Researcher: How does a binder cover a patch of aliphatic side chains and a tryptophan while accommodating the charged and polar groups around it? That is the problem at this largely helical site on a Glu/Leu/Phe/Val dehydrogenase from the TACK group.

The target is: MAQPDPFENATKQVNDACDVLGINDKGIRDYLIMPNRFLRVKVPVKMDDGKIRVFTGFRCQHNNDRGPYKGGIRYFDPEGGVKYMEREVMALSSWMTWKCAVVDIPLGGAKGGVFVNPKKEKLVMASLKD

The starting minibinder, of 68 residues, is: GFSPEEKERIVEEFSKELAKKYKSGEMSNEELVKAKGEFAGIDINDPEDFFKNLPTLLYMVILVLNIN

Folding the sequences together gives this model.
């Protein structure tokens, strides 16, 4: 069975709310839905055995109209599939934008992800700091 | 003022009350948007203020639509 697409779900929530608000302009809906940037990055990590492994990471920057991007990093087991994880990062970044707006925090939404199971890979978090 | 956590709780409680009226048909789309605008201090009749605060209005409506 196909997994639910989390960004399609987030998109549906926005479109349904736009219907209530009377916003029918496709350009405005696209602006609310589409992230500003989606970045794929390398994440080099020095493993416990001393070898360097390079993992794939993502960062979705949804919107920064209200201020700098806010959002943490989530780890994704690669066995879950690359496309699903990209879509989830996109959805989470959009949700962060809405949450910040509602609580009146001057920040925009972002979310990062790294394809790794930290329990399986015994991560050493030295690569980006050192 | 209220902490971000207190603001979130207040918004959620208000949304629960509005969801009952909206889903029962007692409240129209226009009435819902007006109530949310007044709660947030947004002038929904001023296009500049409406679009400046669109992310706030959007999520407040999303909350109503997705409660129960």
């Amino acid at each position: 069975m196909a997994q639910p697409d989390p960004f399609e779900n987030a998109t549906k929530q926005v479109n349904d709310a736009c219907d209530v608000l009377g916003i029918n302009d496709k350009g405005i809906r696209d602006y609310l839905i589409m992230p500003n940037r989606f970045l794929r990055v390398k994440v080099p990590v020095k493993m416990d055995d001393g070898k360097i492994r390079v993992f794939t990471g993502f960062r979705c920057q949804h919107n920064n109209d209200r201020g700098p991007y806010k959002g943490g990093i989530r780890y994704f087991d690669p066995e879950g599939g690359v496309k699903y994880m990209e879509r989830e990062v996109m959805a989470l970044s959009s949700w962060m934008t809405w949450k910040c707006a509602v609580v009146d925090i001057p920040l925009g939404g972002a979310k990062g992800g790294v394809f790794v199971n930290p329990k399986k890979e015994k991560l050493v978090m030295a690569s980006l700091k050192d | 003022g209220f902490s971000p956590e207190e603001k979130e709780r207040i918004v959620e409680e208000f949304s629960k009350e509005l969801a009952k009226k909206y889903k029962s048909g007692e409240m129209s789309n226009e009435e819902l948007v007006k109530a949310k605008g007044e709660f947030a201090g947004i002038d929904i009749n001023d296009p500049e203020d409406f679009f400046k605060n669109l992310p706030t209005l959007l999520y407040m409506v999303i909350l109503v639509l997705n409660i129960n």

Modeller: Every structure and effect on binding here comes from computation rather than experiment.

Researcher: Binder Pro55 rests on target Trp98, and binder Leu65 on target Asp16 and Val20. Would P55I with L65M, both in helix 3, tighten or loosen the grip?

Modeller: Loosen it greatly, the prediction says. No reliable bound arrangement emerges, and neither edit can be blamed alone.

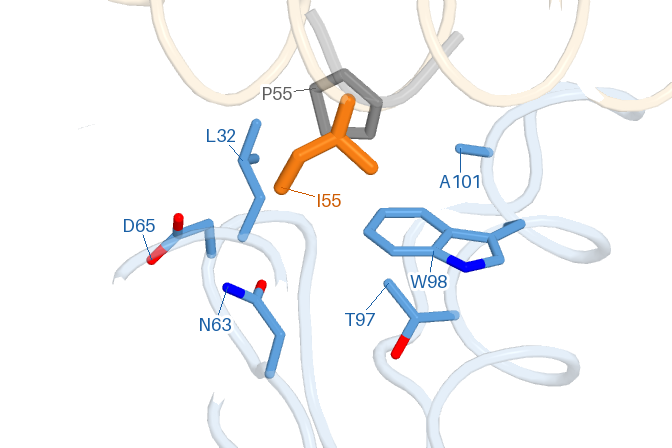
P55I is shown with the old side chain gray, the new one orange, and target residues, including Trp98 and Ala101, blue. Here and below, any dashes link polar atoms that lie close in one sampled model; only those that persist from model to model count as bonds in the text.

Researcher: Binder Asn29, in helix 2, touches target Val20, while binder Leu54 meets target Ile23 and Leu32. Do N29M and L54I strengthen binding?

Modeller: No, predicted binding gets much weaker, with no dependable placement. Isoleucine branches nearer the backbone and may fit poorly, but its effect is not isolated.

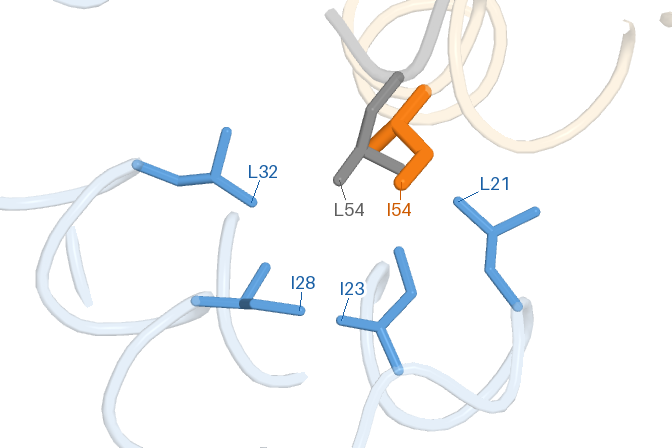
L54I is shown with target Leu21, Ile23, Ile28 and Leu32.

Researcher: Binder Phe50 lies against target Leu21 and Ile23, while binder Glu8 and Leu57 graze target Val103 and Leu21, respectively. Will the target be bound less tightly after E8R, F50Q and L57M?

Modeller: Yes, far less tightly in the model, which cannot place the binder confidently. Polar glutamine may be a poor cover for those greasy side chains.

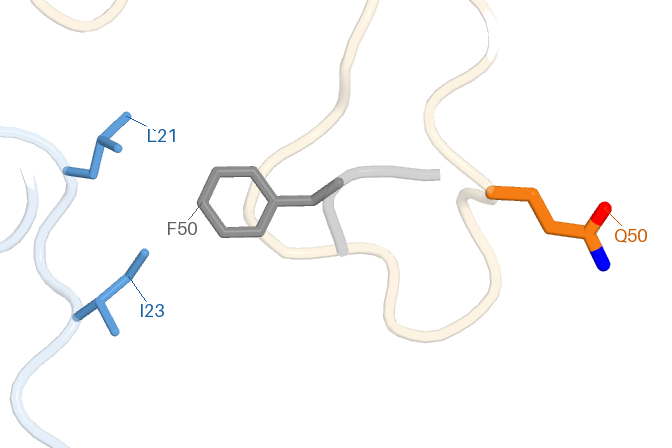
F50Q is overlaid on the earlier pose beside target Leu21 and Ile23.

Researcher: Characterise the outcome of V11F, V33Q and F50I. Besides the Phe50 ring, these replace binder Val11, on target Val102, and binder Val33, on target Val20 and Leu21.

Modeller: Severely impaired binding is predicted, without a trustworthy pose. Changing the shape or polarity of these nonpolar contacts together plausibly spoils their fit.

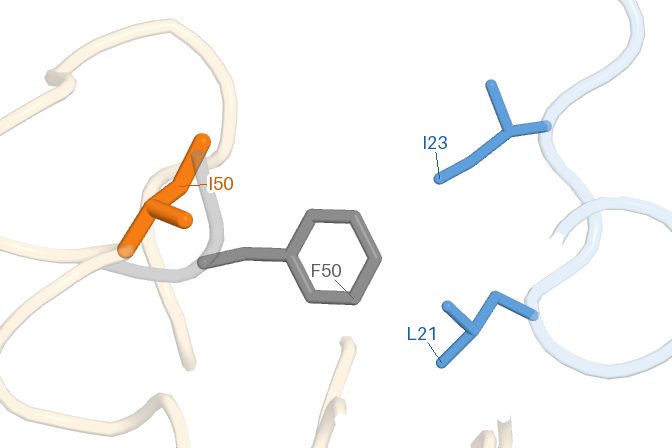
F50I is overlaid on the earlier pose beside target Leu21 and Ile23.

Researcher: Binder Pro4 contacts target Val103 and Ile105, and binder Ile62 contacts target Gln13 and Val14. Do P4A and I62T, with P55L beside target Trp98, weaken or strengthen binding?

Modeller: They weaken predicted binding sharply, leaving the pose uncertain. The smaller alanine and threonine may bury less nonpolar surface.

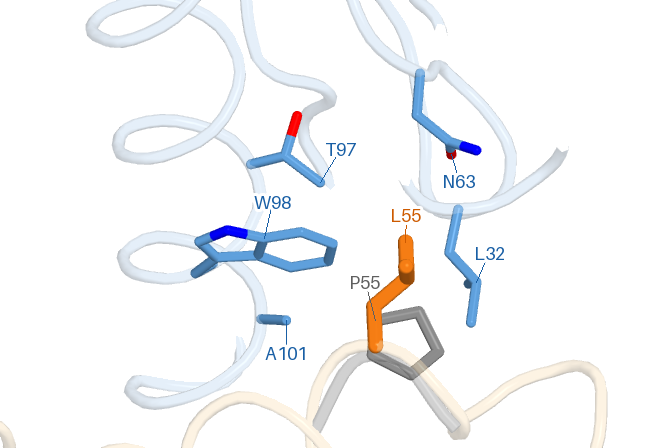
P55L is shown near target Asn63, Trp98 and Ala101.

Researcher: Binder Thr56 hydrogen-bonds to the backbone of target Ala101 and touches target Val102. Binder Ile44, in a loop, has no lasting contact. Is the I44V, T56A variant likely to gain or lose affinity?

Modeller: It is predicted to gain, and both edits are carried forward. Binder Ala56 sits against target Ala101, and binder Met60 now reaches target Val102. Small, helix-friendly alanine may allow a closer fit that outweighs the lost hydrogen bond, though I44V could contribute.

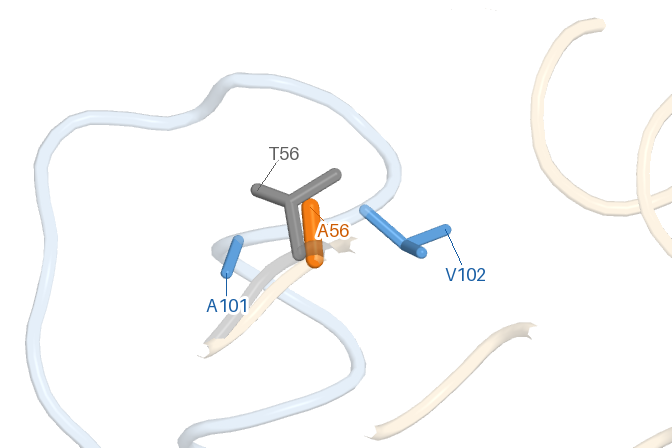
T56A is shown with target Ala101 and Val102.

Researcher: Would A56V, at that contact with target Ala101, and I62L, at target Gln13 and Val14, tighten or loosen the grip?

Modeller: Loosen it, as computed against the best design so far. Binder Val56 touches target Ala101 and Val102, and binder Leu62 trades target Val14 for Ala17. Binder Leu65 also gains target Ala17, but binder Leu58 loses target Ala17 and Leu21. Helix 3 may shift at the expense of its central contacts, and neither edit is kept.

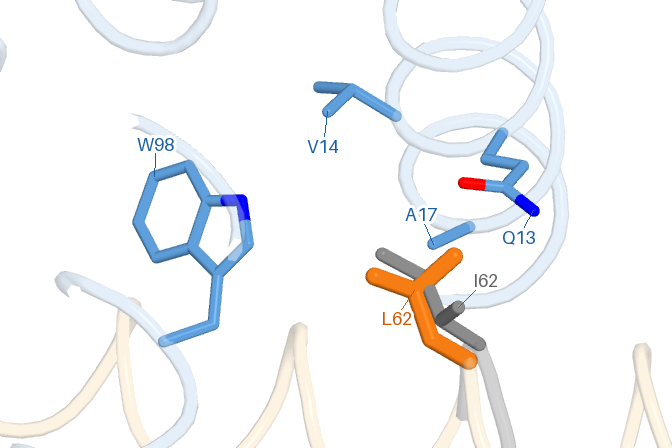
I62L is shown with target Gln13, Val14, Ala17 and Trp98.

Researcher: Binder Tyr59 lies across target Trp98, Lys99 and Val102. Binder Glu8 brushes target Lys99 and Val103, and binder Tyr22 brushes target Val20. Do E8R, Y22F and Y59I strengthen binding?

Modeller: No, modelled binding is far weaker, with no settled pose. Isoleucine may not span the surface the ring covers, and arginine may repel target Lys99.

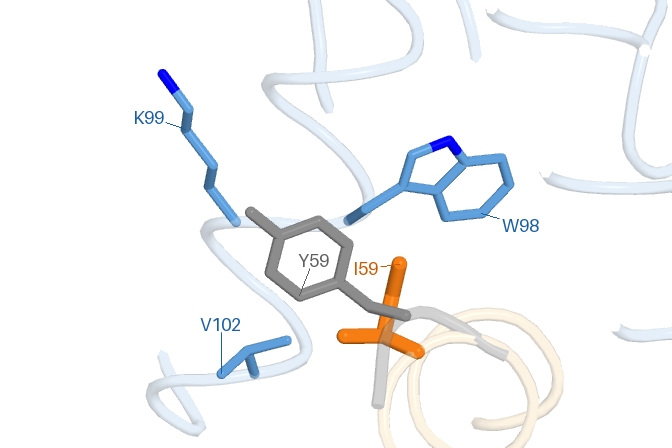
Y59I is shown with target Trp98, Lys99 and Val102.

Researcher: Binder Asn53 has no regular partner, while binder Pro55 still meets target Trp98. Will the target be bound less tightly after N53H and P55Q?

Modeller: Yes, much less tightly, by prediction. Without a credible complex, contacts cannot show which edit matters.

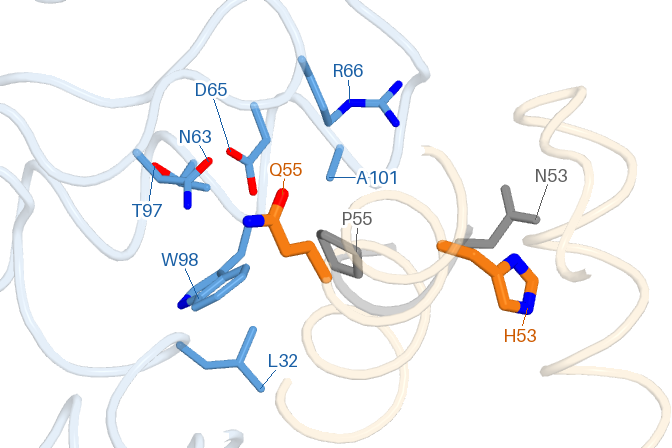
P55Q and N53H are shown near target Asn63, Arg66 and Trp98.

Researcher: Characterise A56L alone, replacing the alanine against target Ala101.

Modeller: Computed binding is heavily impaired, with no convincing placement. Leucine is probably too bulky so near the target backbone, consistent with the earlier variants here.

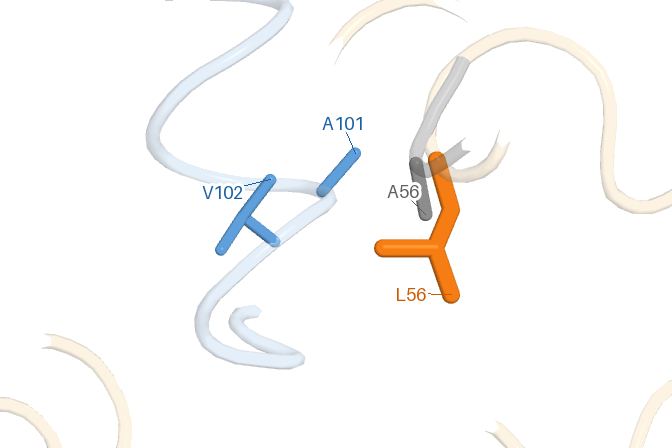
A56L is shown with target Ala101 and Val102.

Researcher: Binder Leu32 skims target Val20, binder Phe50 covers target Leu21 and Ile23, and binder Leu65 meets target Asp16 and Val20. Do L32V, F50Y and L65I weaken or strengthen binding?

Modeller: They weaken it greatly in the prediction, and the pose is unreliable. The added hydroxyl may be awkward to bury, or the beta-branched replacements may strain their helices.

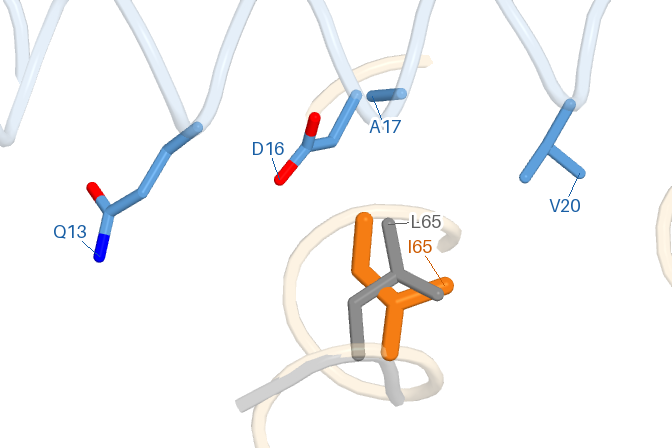
L65I is shown with target Gln13, Asp16, Ala17 and Val20.

Researcher: Is affinity likely to rise or fall with N29D and P55Q, which alter contacts with target Val20 and Trp98, respectively?

Modeller: It is expected to fall steeply, with no clear bound arrangement. A charge against valine may be costly, but this pair does not separate the edits.

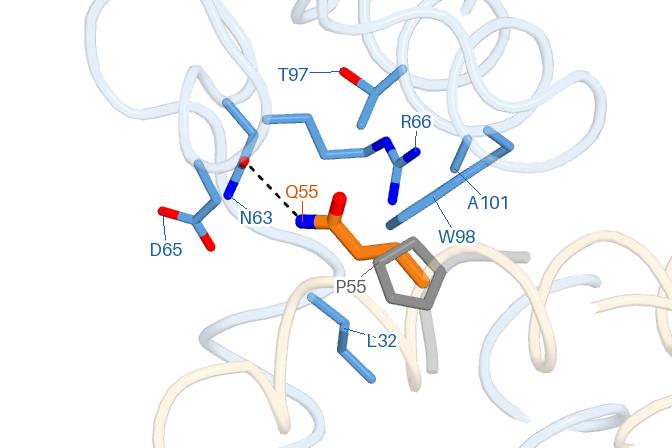
P55Q is shown near target Asn63, Asp65 and Trp98.

Researcher: Would L32E, where binder helix 2 only just reaches target Val20, tighten or loosen the grip?

Modeller: Loosen it drastically, according to the model, which finds no secure pose. Since the old contact is slight, leucine may also support the binder's own fold, which glutamate could disturb.

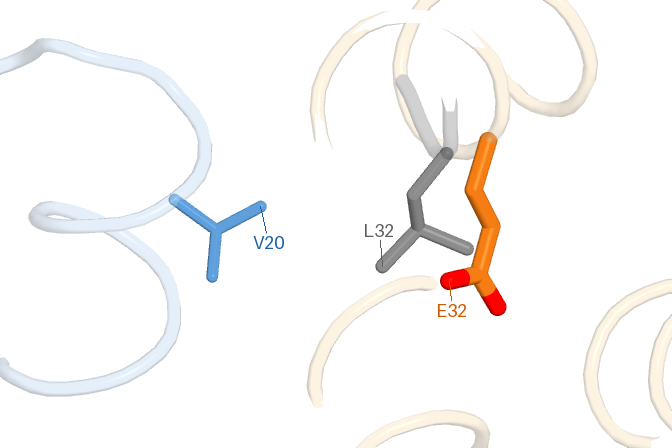
L32E is shown with target Val20.

Researcher: Does N29D alone, replacing the amide against target Val20, strengthen binding?

Modeller: No, predicted binding gets much weaker, although binder Asp29 still touches target Val20. The carboxylate may lose favorable hydration there or be repelled by nearby target Asp19.

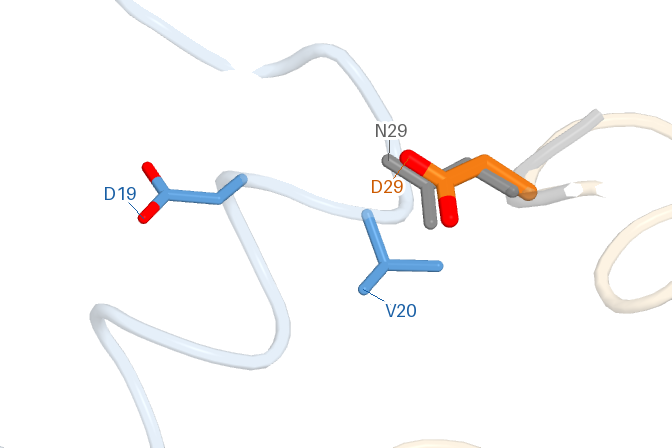
N29D is shown with target Asp19 and Val20.

Researcher: Binder Lys21, in helix 1, makes no persistent contact. Will the target be bound less tightly after K21I together with P55Q, beside target Trp98?

Modeller: Yes, far less tightly, as modelled. The placement is too uncertain for contacts to explain why.

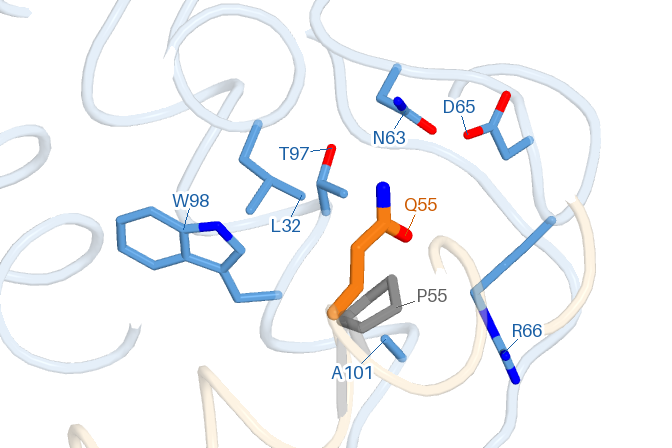
P55Q is shown near target Asn63, Thr97 and Trp98.

Researcher: Characterise I10R, at a helix 1 position with no consistent target partner.

Modeller: Improved binding is predicted, so it joins I44V and T56A in the best design so far. Binder Arg10 has no regular partner either, so contacts do not explain the gain.

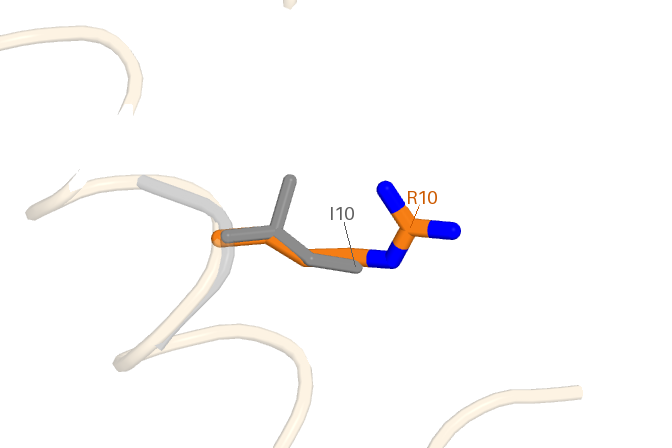
I10R is shown with no target residue close enough to draw.

Researcher: Binder Ser24, also in helix 1, lacks a stable contact too. Does S24A weaken or strengthen binding?

Modeller: Neither; predicted binding is about steady, and serine stays. Binder Ala24 gains no partner, while binder Ala56 loses, at little apparent cost, a contact it has with target Val102 in the best design so far.

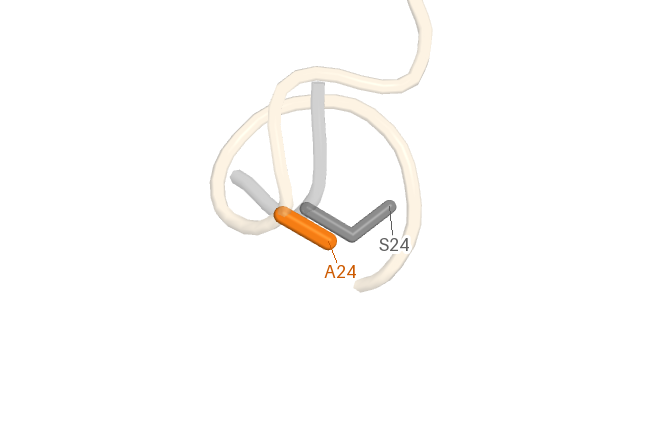
S24A is shown with no target residue close enough to draw.

Researcher: Binder Glu12 and Phe14, in helix 1, have no sustained target contacts, and binder Pro55 rests on target Trp98. Is the E12R, F14K, P55Q variant likely to gain or lose affinity?

Modeller: It is predicted to gain, and all three edits are kept. Binder Gln55 stays against target Trp98 and hydrogen-bonds to target Asn63. Its amide may suit this polar edge, but the other P55Q variants fare much worse, so any benefit seems to depend on the surrounding sequence.

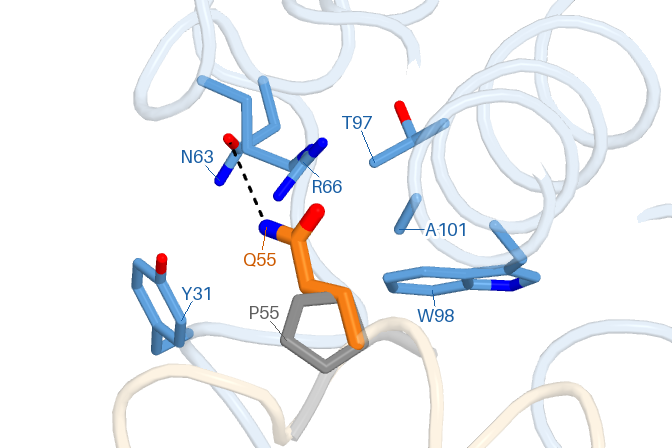
P55Q is shown near target Tyr31, Asn63 and Trp98.

Researcher: Which design is best overall?

Modeller: The one carrying I10R, E12R, F14K, I44V, P55Q and T56A. Its predicted binding is far better than the starting design's, and its interface is modelled with confidence.

Its sequence is: GFSPEEKERRVREKSKELAKKYKSGEMSNEELVKAKGEFAGIDVNDPEDFFKNLQALLYMVILVLNIN

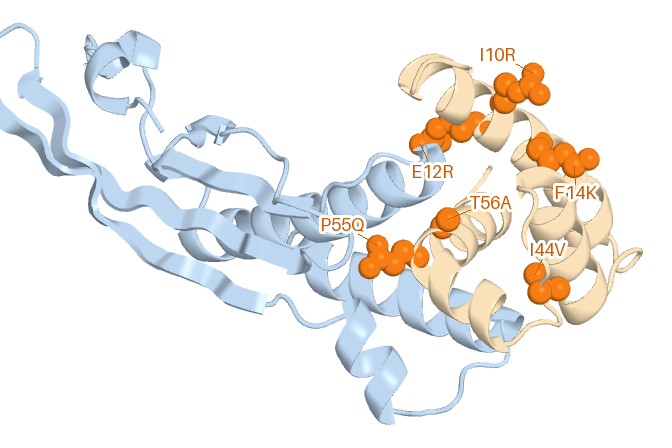
The whole final complex is shown with the target pale blue, the binder pale orange, and side chains that differ from the start as orange spheres.

Researcher: What does this target want from a binder?

Modeller: The predictions favor a mostly nonpolar face on helix 3. Binder Leu58 sits centrally against target Val14, Ala17, Leu21, Leu32 and Trp98, flanked by the binder's aromatic Phe50 and Tyr59 and aliphatic Leu54, Met60, Val61, Ile62 and Leu65. Binder Pro4, Val11 and Val33 extend that cover. No single-edit variant tests these individually.

Polar links border this face: binder Lys7 bonds to the backbone of target Val103, binder Glu8 forms a salt bridge with target Lys99, and binder Gln55 bonds to target Asn63. That glutamine is favored only alongside the added positive charges in helix 1, whose role the contacts leave unexplained.

The predictions also favor a small alanine at binder position 56, neutral asparagine at 29 and leucine at 32. They argue most clearly against bulk at 56 and negative charge at 29 or 32, beside target Val20.